# Fitting a minibinder to a MarR family regulator

How can a small protein grip a surface where oily and charged side chains sit side by side? Covering a leucine is usually favorable, but covering an arginine or aspartate strips away water that the binder must replace with polar partners. That is the problem at this site on a MarR family regulatory protein from Pseudomonadota. All structures and binding effects here are computed, not measured.

Target sequence: MKSLRQLLRERHEWMEARIFEGAERKGYGGITPAMSRLYGQISREPIGLSELARQMGISRQAIHKMVGEGVQAGFLELVDSEEDRRIKLVRFSLEGLRMADAARQEMESIEQELAERIGGEDLEELRRILAKAWY

Starting binder sequence: MTEEQKEELKKLYKELIEIFSKKDAGSSKNLKKIKDLFWKIAVIYTDNGDSNFHDHRPFEKLYSRYEYLKKR

This is the structural model for those sequences.
Amino acid sequence: MKSLRQLLRERHEWMEARIFEGAERKGYGGITPAMSRLYGQISREPIGLSELARQMGISRQAIHKMVGEGVQAGFLELVDSEEDRRIKLVRFSLEGLRMADAARQEMESIEQELAERIGGEDLEELRRILAKAWY
Amino acid sequence: MTEEQKEELKKLYKELIEIFSKKDAGSSKNLKKIKDLFWKIAVIYTDNGDSNFHDHRPFEKLYSRYEYLKKR
């Protein structure tokens, strides 16, 4: 019988592979897992580099490098804070918004497929259980 | 799309048109405002699963004008 850890790893990897396949079809191939994690932390509100580093649990130097890669790829942009123009905030570019939306659409498709395979009630119960505090 | 989002889109496009009507529309200050307004419009569309916002007629027309002003 597989452990819970192994079951979760396999389901996560299956979903991740499906998302990357969808991204490739829509012209967003070549996004690394590390950059995918960064993009997943970008909300619809611009965020400061220090706060983004804290959320990801990485150094300020690492976040600066990763954000720079996102800017170079055309998915991120730096904007000045209206409150303090010395503060730089990160947000999706227009193309980054399209890329993020494509990823969201693929995840919705994956979840619809999963609901058909295991049942919608079971999927929603699984979501409820996973959303509980484990730590 | 909610009625609140539809009203917000109308306001955002109205603001764009107002800035484009200014004689200093191509100033650095106004180009930043224009870019932010397009960004807010794009967020509303993508929040509703529409990533083809560049193809919408008012967006396409105004964005082309913005690109023209940027080149100066």

The 72-residue binder meets the target mainly through its second helix and the following loop. Each step changes the binder and compares it with the reference, the best design so far.

## 1. S51A + F59W

Does S51A + F59W make the binder hold the target better?

Prediction: No, binding stays about the same, so the reference stands. In the binder's loop, Ala51 still touches target Asp101 but lacks serine's hydrogen bonds to it and to Arg98. Binder Gly49 also loses its bond to target Gln105. Meanwhile, the larger Trp59 in helix 3 rests against target Leu94, and binder His54 gains a hydrogen bond to Arg98. Gains and losses may cancel.

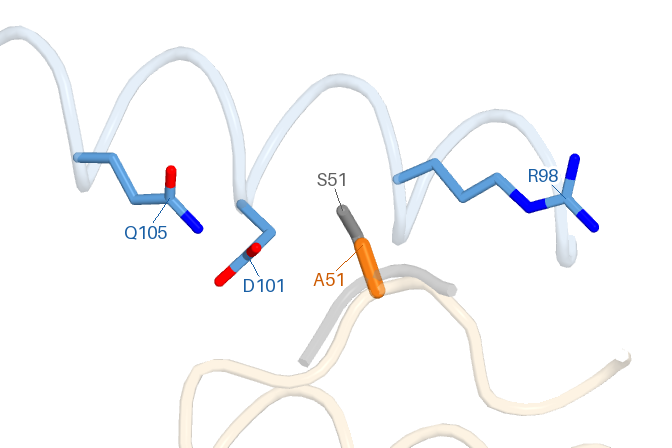
S51A beside target Arg98, Asp101 and Gln105, with the old side chain gray, the new one orange and target residues blue. Only one of the repeated predictions is pictured each time, with dashes for its possible hydrogen bonds; the text counts only contacts that most of the models share.

## 2. F38M + F59I

Would swapping the reference for F38M + F59I improve binding?

Prediction: No, it is a large setback and is discarded. The binder's Phe38, in helix 2, and Phe59 only graze target Leu94, yet the variant cannot be placed reliably. Such light contacts hardly explain this; the rings may support the binder's own fold.

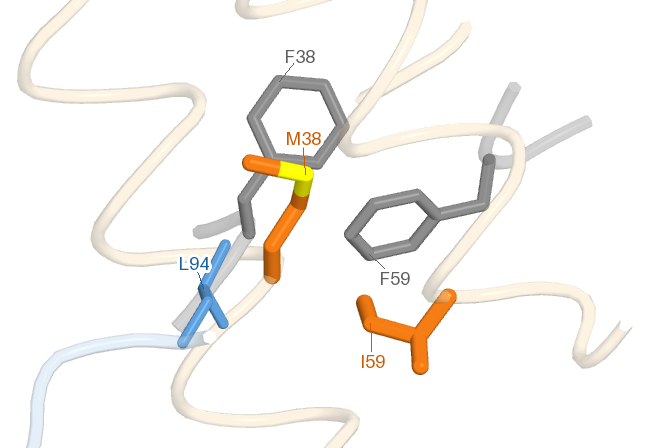
F38M + F59I with target Leu94.

## 3. K35E + F53Y

How does K35E + F53Y change binding?

Prediction: It erodes binding, and neither change is kept. Binder Lys35, in helix 2, forms a salt bridge with target Glu77, which a glutamate would probably repel. Loop residue Phe53 lies against target Leu94 and Arg98, where an added hydroxyl may be awkward. The variant's position is uncertain, so its contacts are unknown.

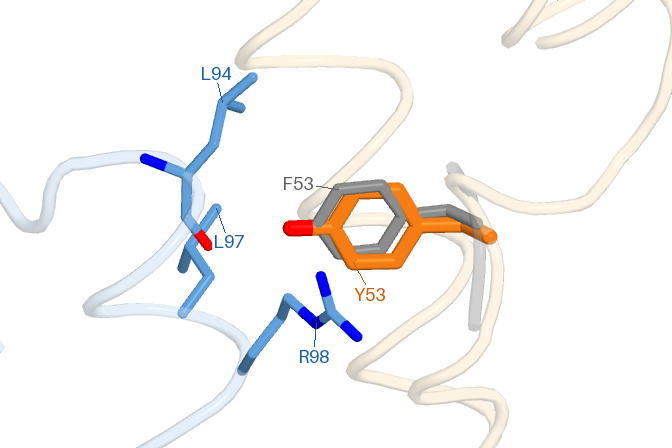
F53Y, with the variant laid onto the earlier design's pose, near target Leu94, Leu97 and Arg98.

## 4. F38Y + F53M

Does F38Y + F53M weaken or strengthen the association?

Prediction: It weakens it greatly and is dropped. No dependable bound arrangement emerges. Methionine keeps binder position 53 oily but lacks the flat ring that meets target Leu94 and Arg98. The new hydroxyl at position 38, near Leu94, could also be responsible.

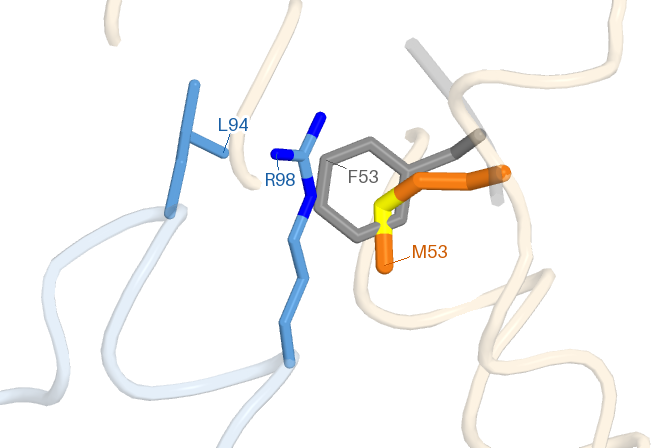
F53M with target Leu94 and Arg98.

## 5. F53Y + F59Y

What happens to binding with F53Y + F59Y?

Prediction: Binding decreases, and the reference stays. Both binder rings near target Leu94 gain a hydroxyl, and the complex becomes uncertain. Burying a hydroxyl without a partner is costly, which may be the trouble in this oily patch.

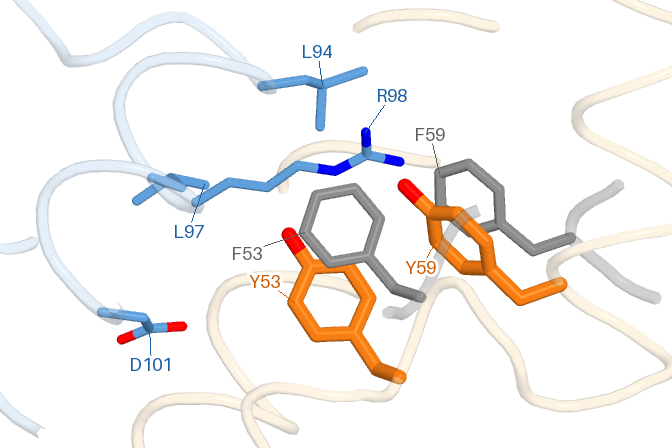
F53Y + F59Y among target Leu94, Leu97, Arg98 and Asp101.

## 6. S51G + N52K

How should S51G + N52K compare with the reference?

Prediction: Likely comparable, so it is not adopted. Of serine's contacts with target Arg98 and Asp101, Gly51 keeps only a backbone hydrogen bond to Asp101. Binder Asn52 merely brushes Arg98, and lysine finds no lasting partner. As in step 1, the serine hydroxyl appears dispensable.

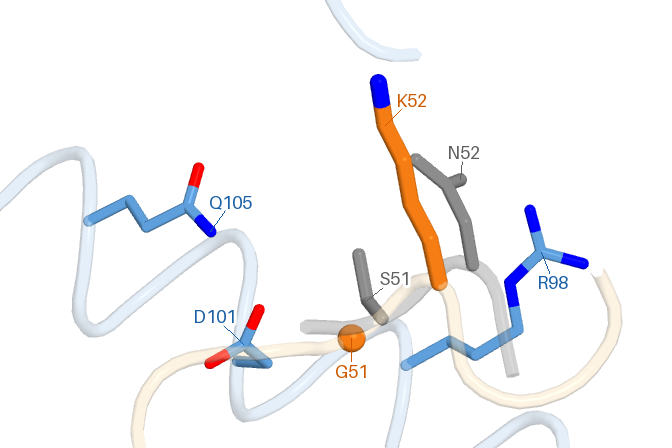
S51G + N52K near target Arg98, Asp101 and Gln105.

## 7. F53Q + Y63W

Does F53Q + Y63W make the binder hold the target better?

Prediction: No, it binds much worse and is set aside. Binder Phe53 and Tyr63, the latter in helix 3, both cover target Leu94. Glutamine is a polar substitute and tryptophan a bulkier one. Either could spoil the fit, but no trustworthy placement shows how.

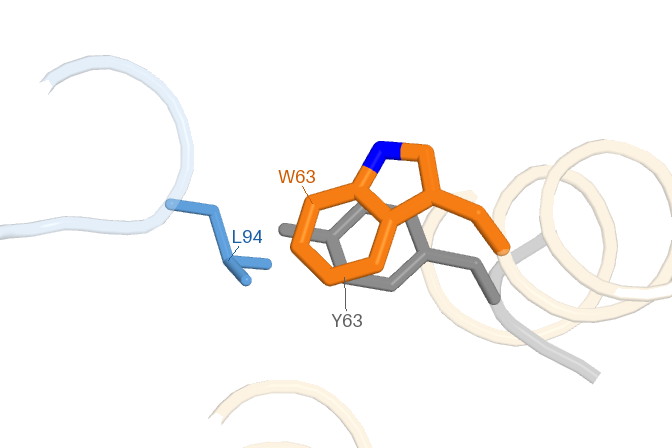
Y63W with target Leu94.

## 8. W39R + V43A

Would moving to W39R + V43A improve binding?

Prediction: No, it is a severe setback and goes no further. In helix 2, binder Trp39 lies against target Arg44, Pro46 and Arg91 and hydrogen-bonds to the backbone of Phe92. Binder Val43 contacts target Arg44 and Leu97. The variant finds no clear seat, plausibly because it sheds nonpolar surface and brings a positive charge near two arginines.

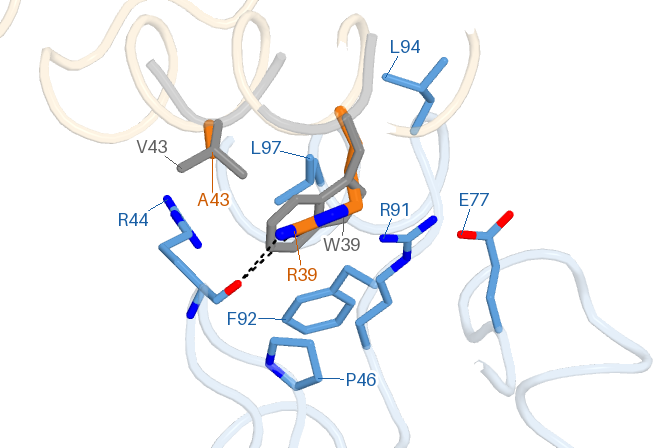
W39R + V43A with target Arg44, Pro46, Glu77, Arg91, Phe92, Leu94 and Leu97.

## 9. D36N + T46V

What does D36N + T46V do to binding?

Prediction: It boosts binding and becomes the reference. In helix 2, binder Asp36 pairs with target Arg91 but sits near the like-charged Glu82. Neutral Asn36 hydrogen-bonds to Arg91 without that repulsion, a plausible source of the gain.

Val46 has threonine's branched shape and still touches target Asp101, though contact with Leu97 and a backbone bond to Arg104 disappear. Binder Trp39, Gly49 and Ser51 also lose links to target Arg44, Gln105 and Arg98, respectively. A design can evidently fare better with fewer contacts.

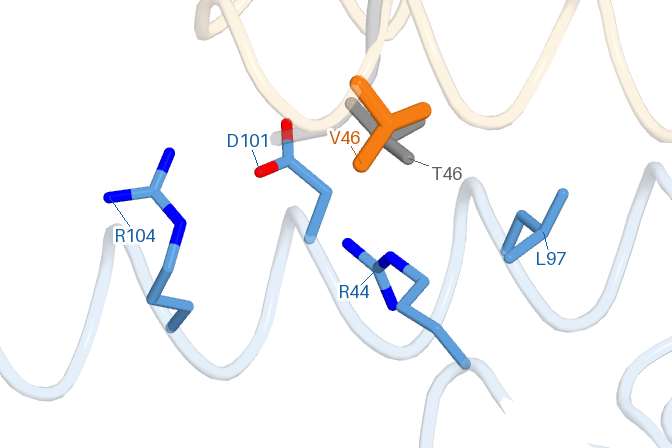
T46V with target Arg44, Leu97, Asp101 and Arg104.

## 10. E8R + K35H

Does E8R + K35H weaken or strengthen the association?

Prediction: It strengthens it, and both changes carry forward. Binder His35 replaces the salt bridge to target Glu77 with a hydrogen bond and close contact, while binder Trp39 now reaches target Leu94. This may be a snugger fit. Position 8, in helix 1, has no persistent target contact either way, though an indirect effect remains possible.

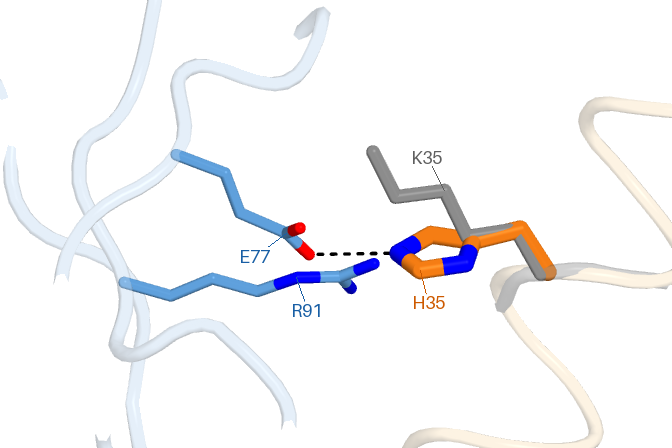
K35H with target Glu77 and Arg91.

## 11. A42K + V46L

What happens to binding with A42K + V46L?

Prediction: Binding falls sharply, and the pair is dropped. Binder Ala42, in helix 2, skims target Leu94 and Leu97, an unpromising place for a long, charged lysine. Leucine may also crowd target Asp101 where Val46 fits. Both are inferences, since the variant's placement is unresolved.

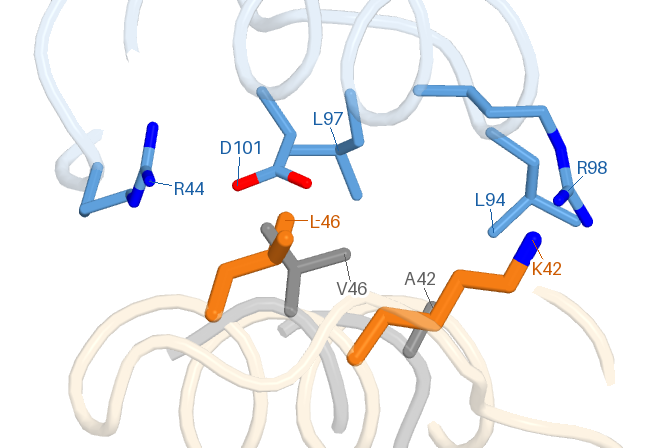
A42K + V46L with target Arg44, Leu94, Leu97, Arg98 and Asp101.

## 12. F38L + F59Y

How should F38L + F59Y compare with the reference?

Prediction: Likely much impaired, so it is not kept. Both binder positions graze target Leu94 before and after, leaving the loss unexplained by contacts. As in step 2, the binder's internal packing may suffer.

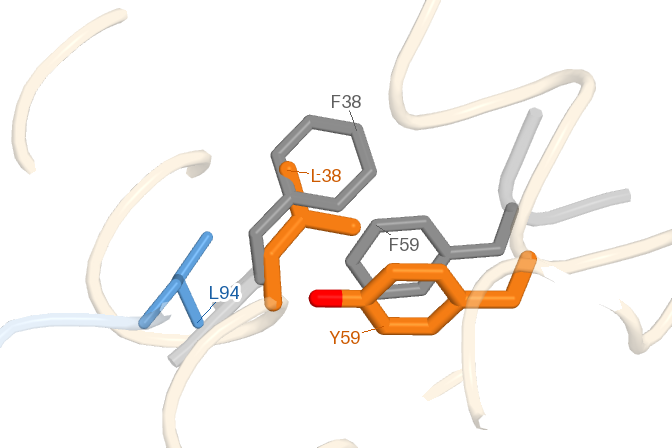
F38L + F59Y with target Leu94.

## 13. V46A + S51E

Does V46A + S51E make the binder hold the target better?

Prediction: No, it binds far worse, and the reference remains. Binder Ala46 only skims target Arg44, Asp101 and Arg104. Glu51 gains a salt bridge to target Lys26 and backbone bonds to Arg98 and Asp101, and binder Gly49 regains target Gln105. However, Glu51 presses a negative charge against Asp101. That repulsion, the loss of valine's bulk, or both may outweigh the new bonds.

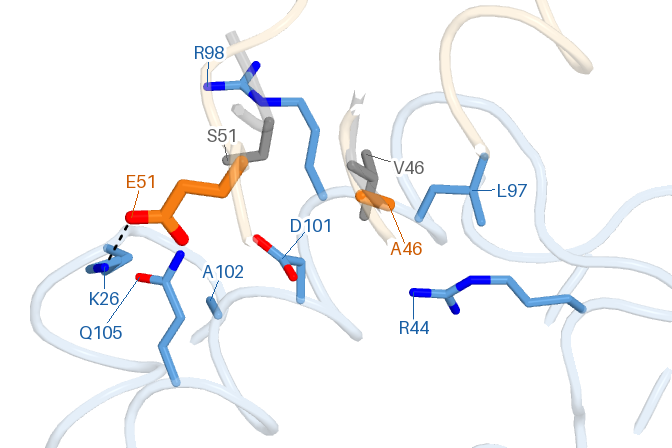
V46A + S51E with target Lys26, Arg44, Leu97, Arg98, Asp101, Ala102 and Gln105.

## 14. F38Y + H54E

Would swapping the reference for F38Y + H54E improve binding?

Prediction: No, it is a major setback and is discarded. In the binder's loop, Glu54 turns histidine's faint contact with target Arg98 into a salt bridge, but binder Phe53 loses its hold on that arginine. The bridge may draw Arg98 away from the ring. Tyr38 still just brushes target Leu94, yet is also suspect, since every variant replacing Phe38 fares far worse.

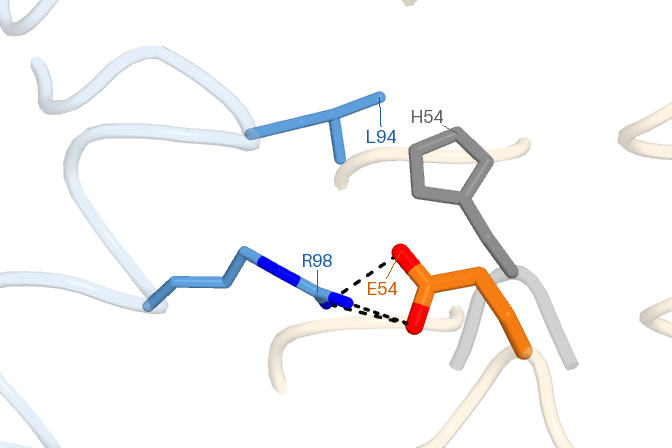
H54E with target Leu94 and Arg98.

## 15. H35N + D47E

How does H35N + D47E change binding?

Prediction: It erodes binding and is not adopted. Binder Asn35 keeps the hydrogen bond to target Glu77 but not histidine's close packing. In helix 2, the longer Glu47 loses aspartate's salt bridge to target Arg44, suggesting that reach matters as well as charge. Binder Trp39 also trades target Leu94 for Arg44 and Pro46.

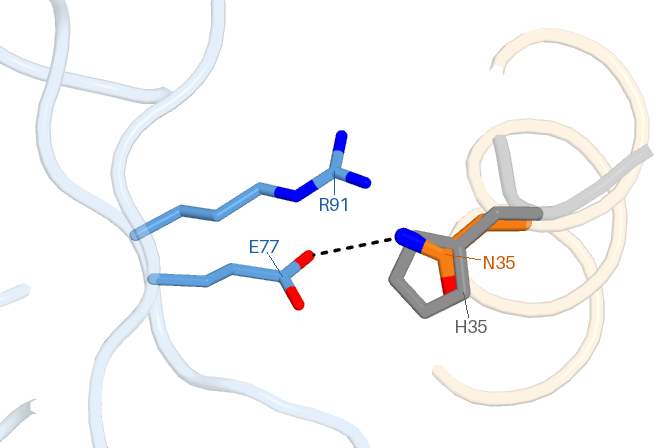
H35N with target Glu77 and Arg91.

## 16. S51A + H54K

Does S51A + H54K weaken or strengthen the association?

Prediction: It strengthens it, giving a new reference. Binder Ala51 loses the side-chain hydrogen bond to target Asp101 but stays against it and gains a backbone bond to Arg98. Position 54 shifts from brushing Arg98 to brushing target Leu94. These modest differences do not clearly explain the gain. S51A also appears in the neutral step 1, with another partner and reference, so neither change can take sole credit.

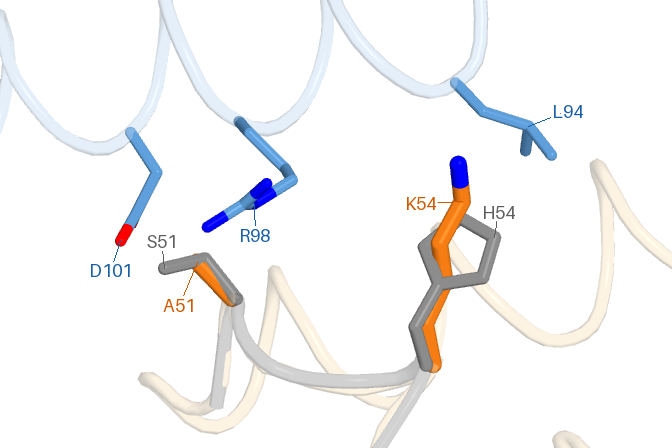
S51A + H54K with target Leu94, Arg98 and Asp101.

## What does this target want from a binder?

The best design combines E8R + K35H + D36N + T46V + S51A + H54K. It is predicted to bind far better than the start, with a confidently modelled interface.

Final binder sequence: MTEEQKERLKKLYKELIEIFSKKDAGSSKNLKKIHNLFWKIAVIYVDNGDANFKDHRPFEKLYSRYEYLKKR

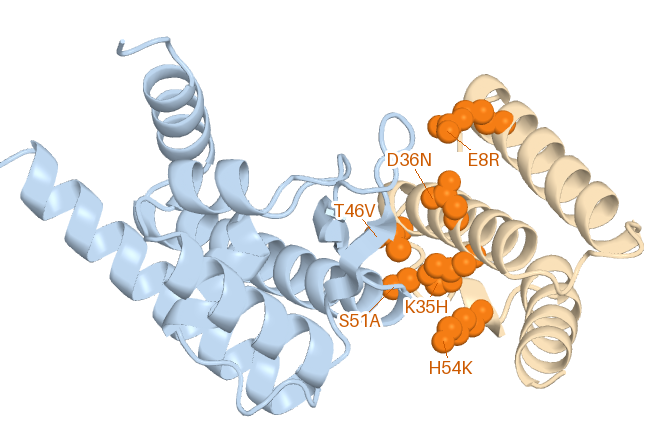
The whole final complex, with the target pale blue, the binder pale orange and side chains that differ from the start as orange spheres.

Because changes come in pairs, individual preferences are inferred. The predictions favor a nonpolar center, with binder Trp39, Val43, Phe53 and Tyr63 covering target Leu94, Leu97 and the neighboring arginines. Trp39 also bonds to the target's Phe92 backbone. Behind these, they favor keeping binder Phe38, a small residue at 42, and phenylalanine or possibly tryptophan at 59.

At the rim, they favor well-matched polar partners: binder Lys32 for target Asp80, His35 for Glu77, neutral Asn36 for Arg91 and short Asp47 for Arg44. Beside target Asp101, they favor a compact branched side chain at binder position 46 and a small, uncharged one at 51. Lysine at 54 belongs to a favored pair, though its role is unclear.

The predictions disfavor replacing Phe38 or Phe53, putting charge into the oily center, and setting acids against the target's acids. They give no reason to pursue a new salt bridge at the expense of existing packing.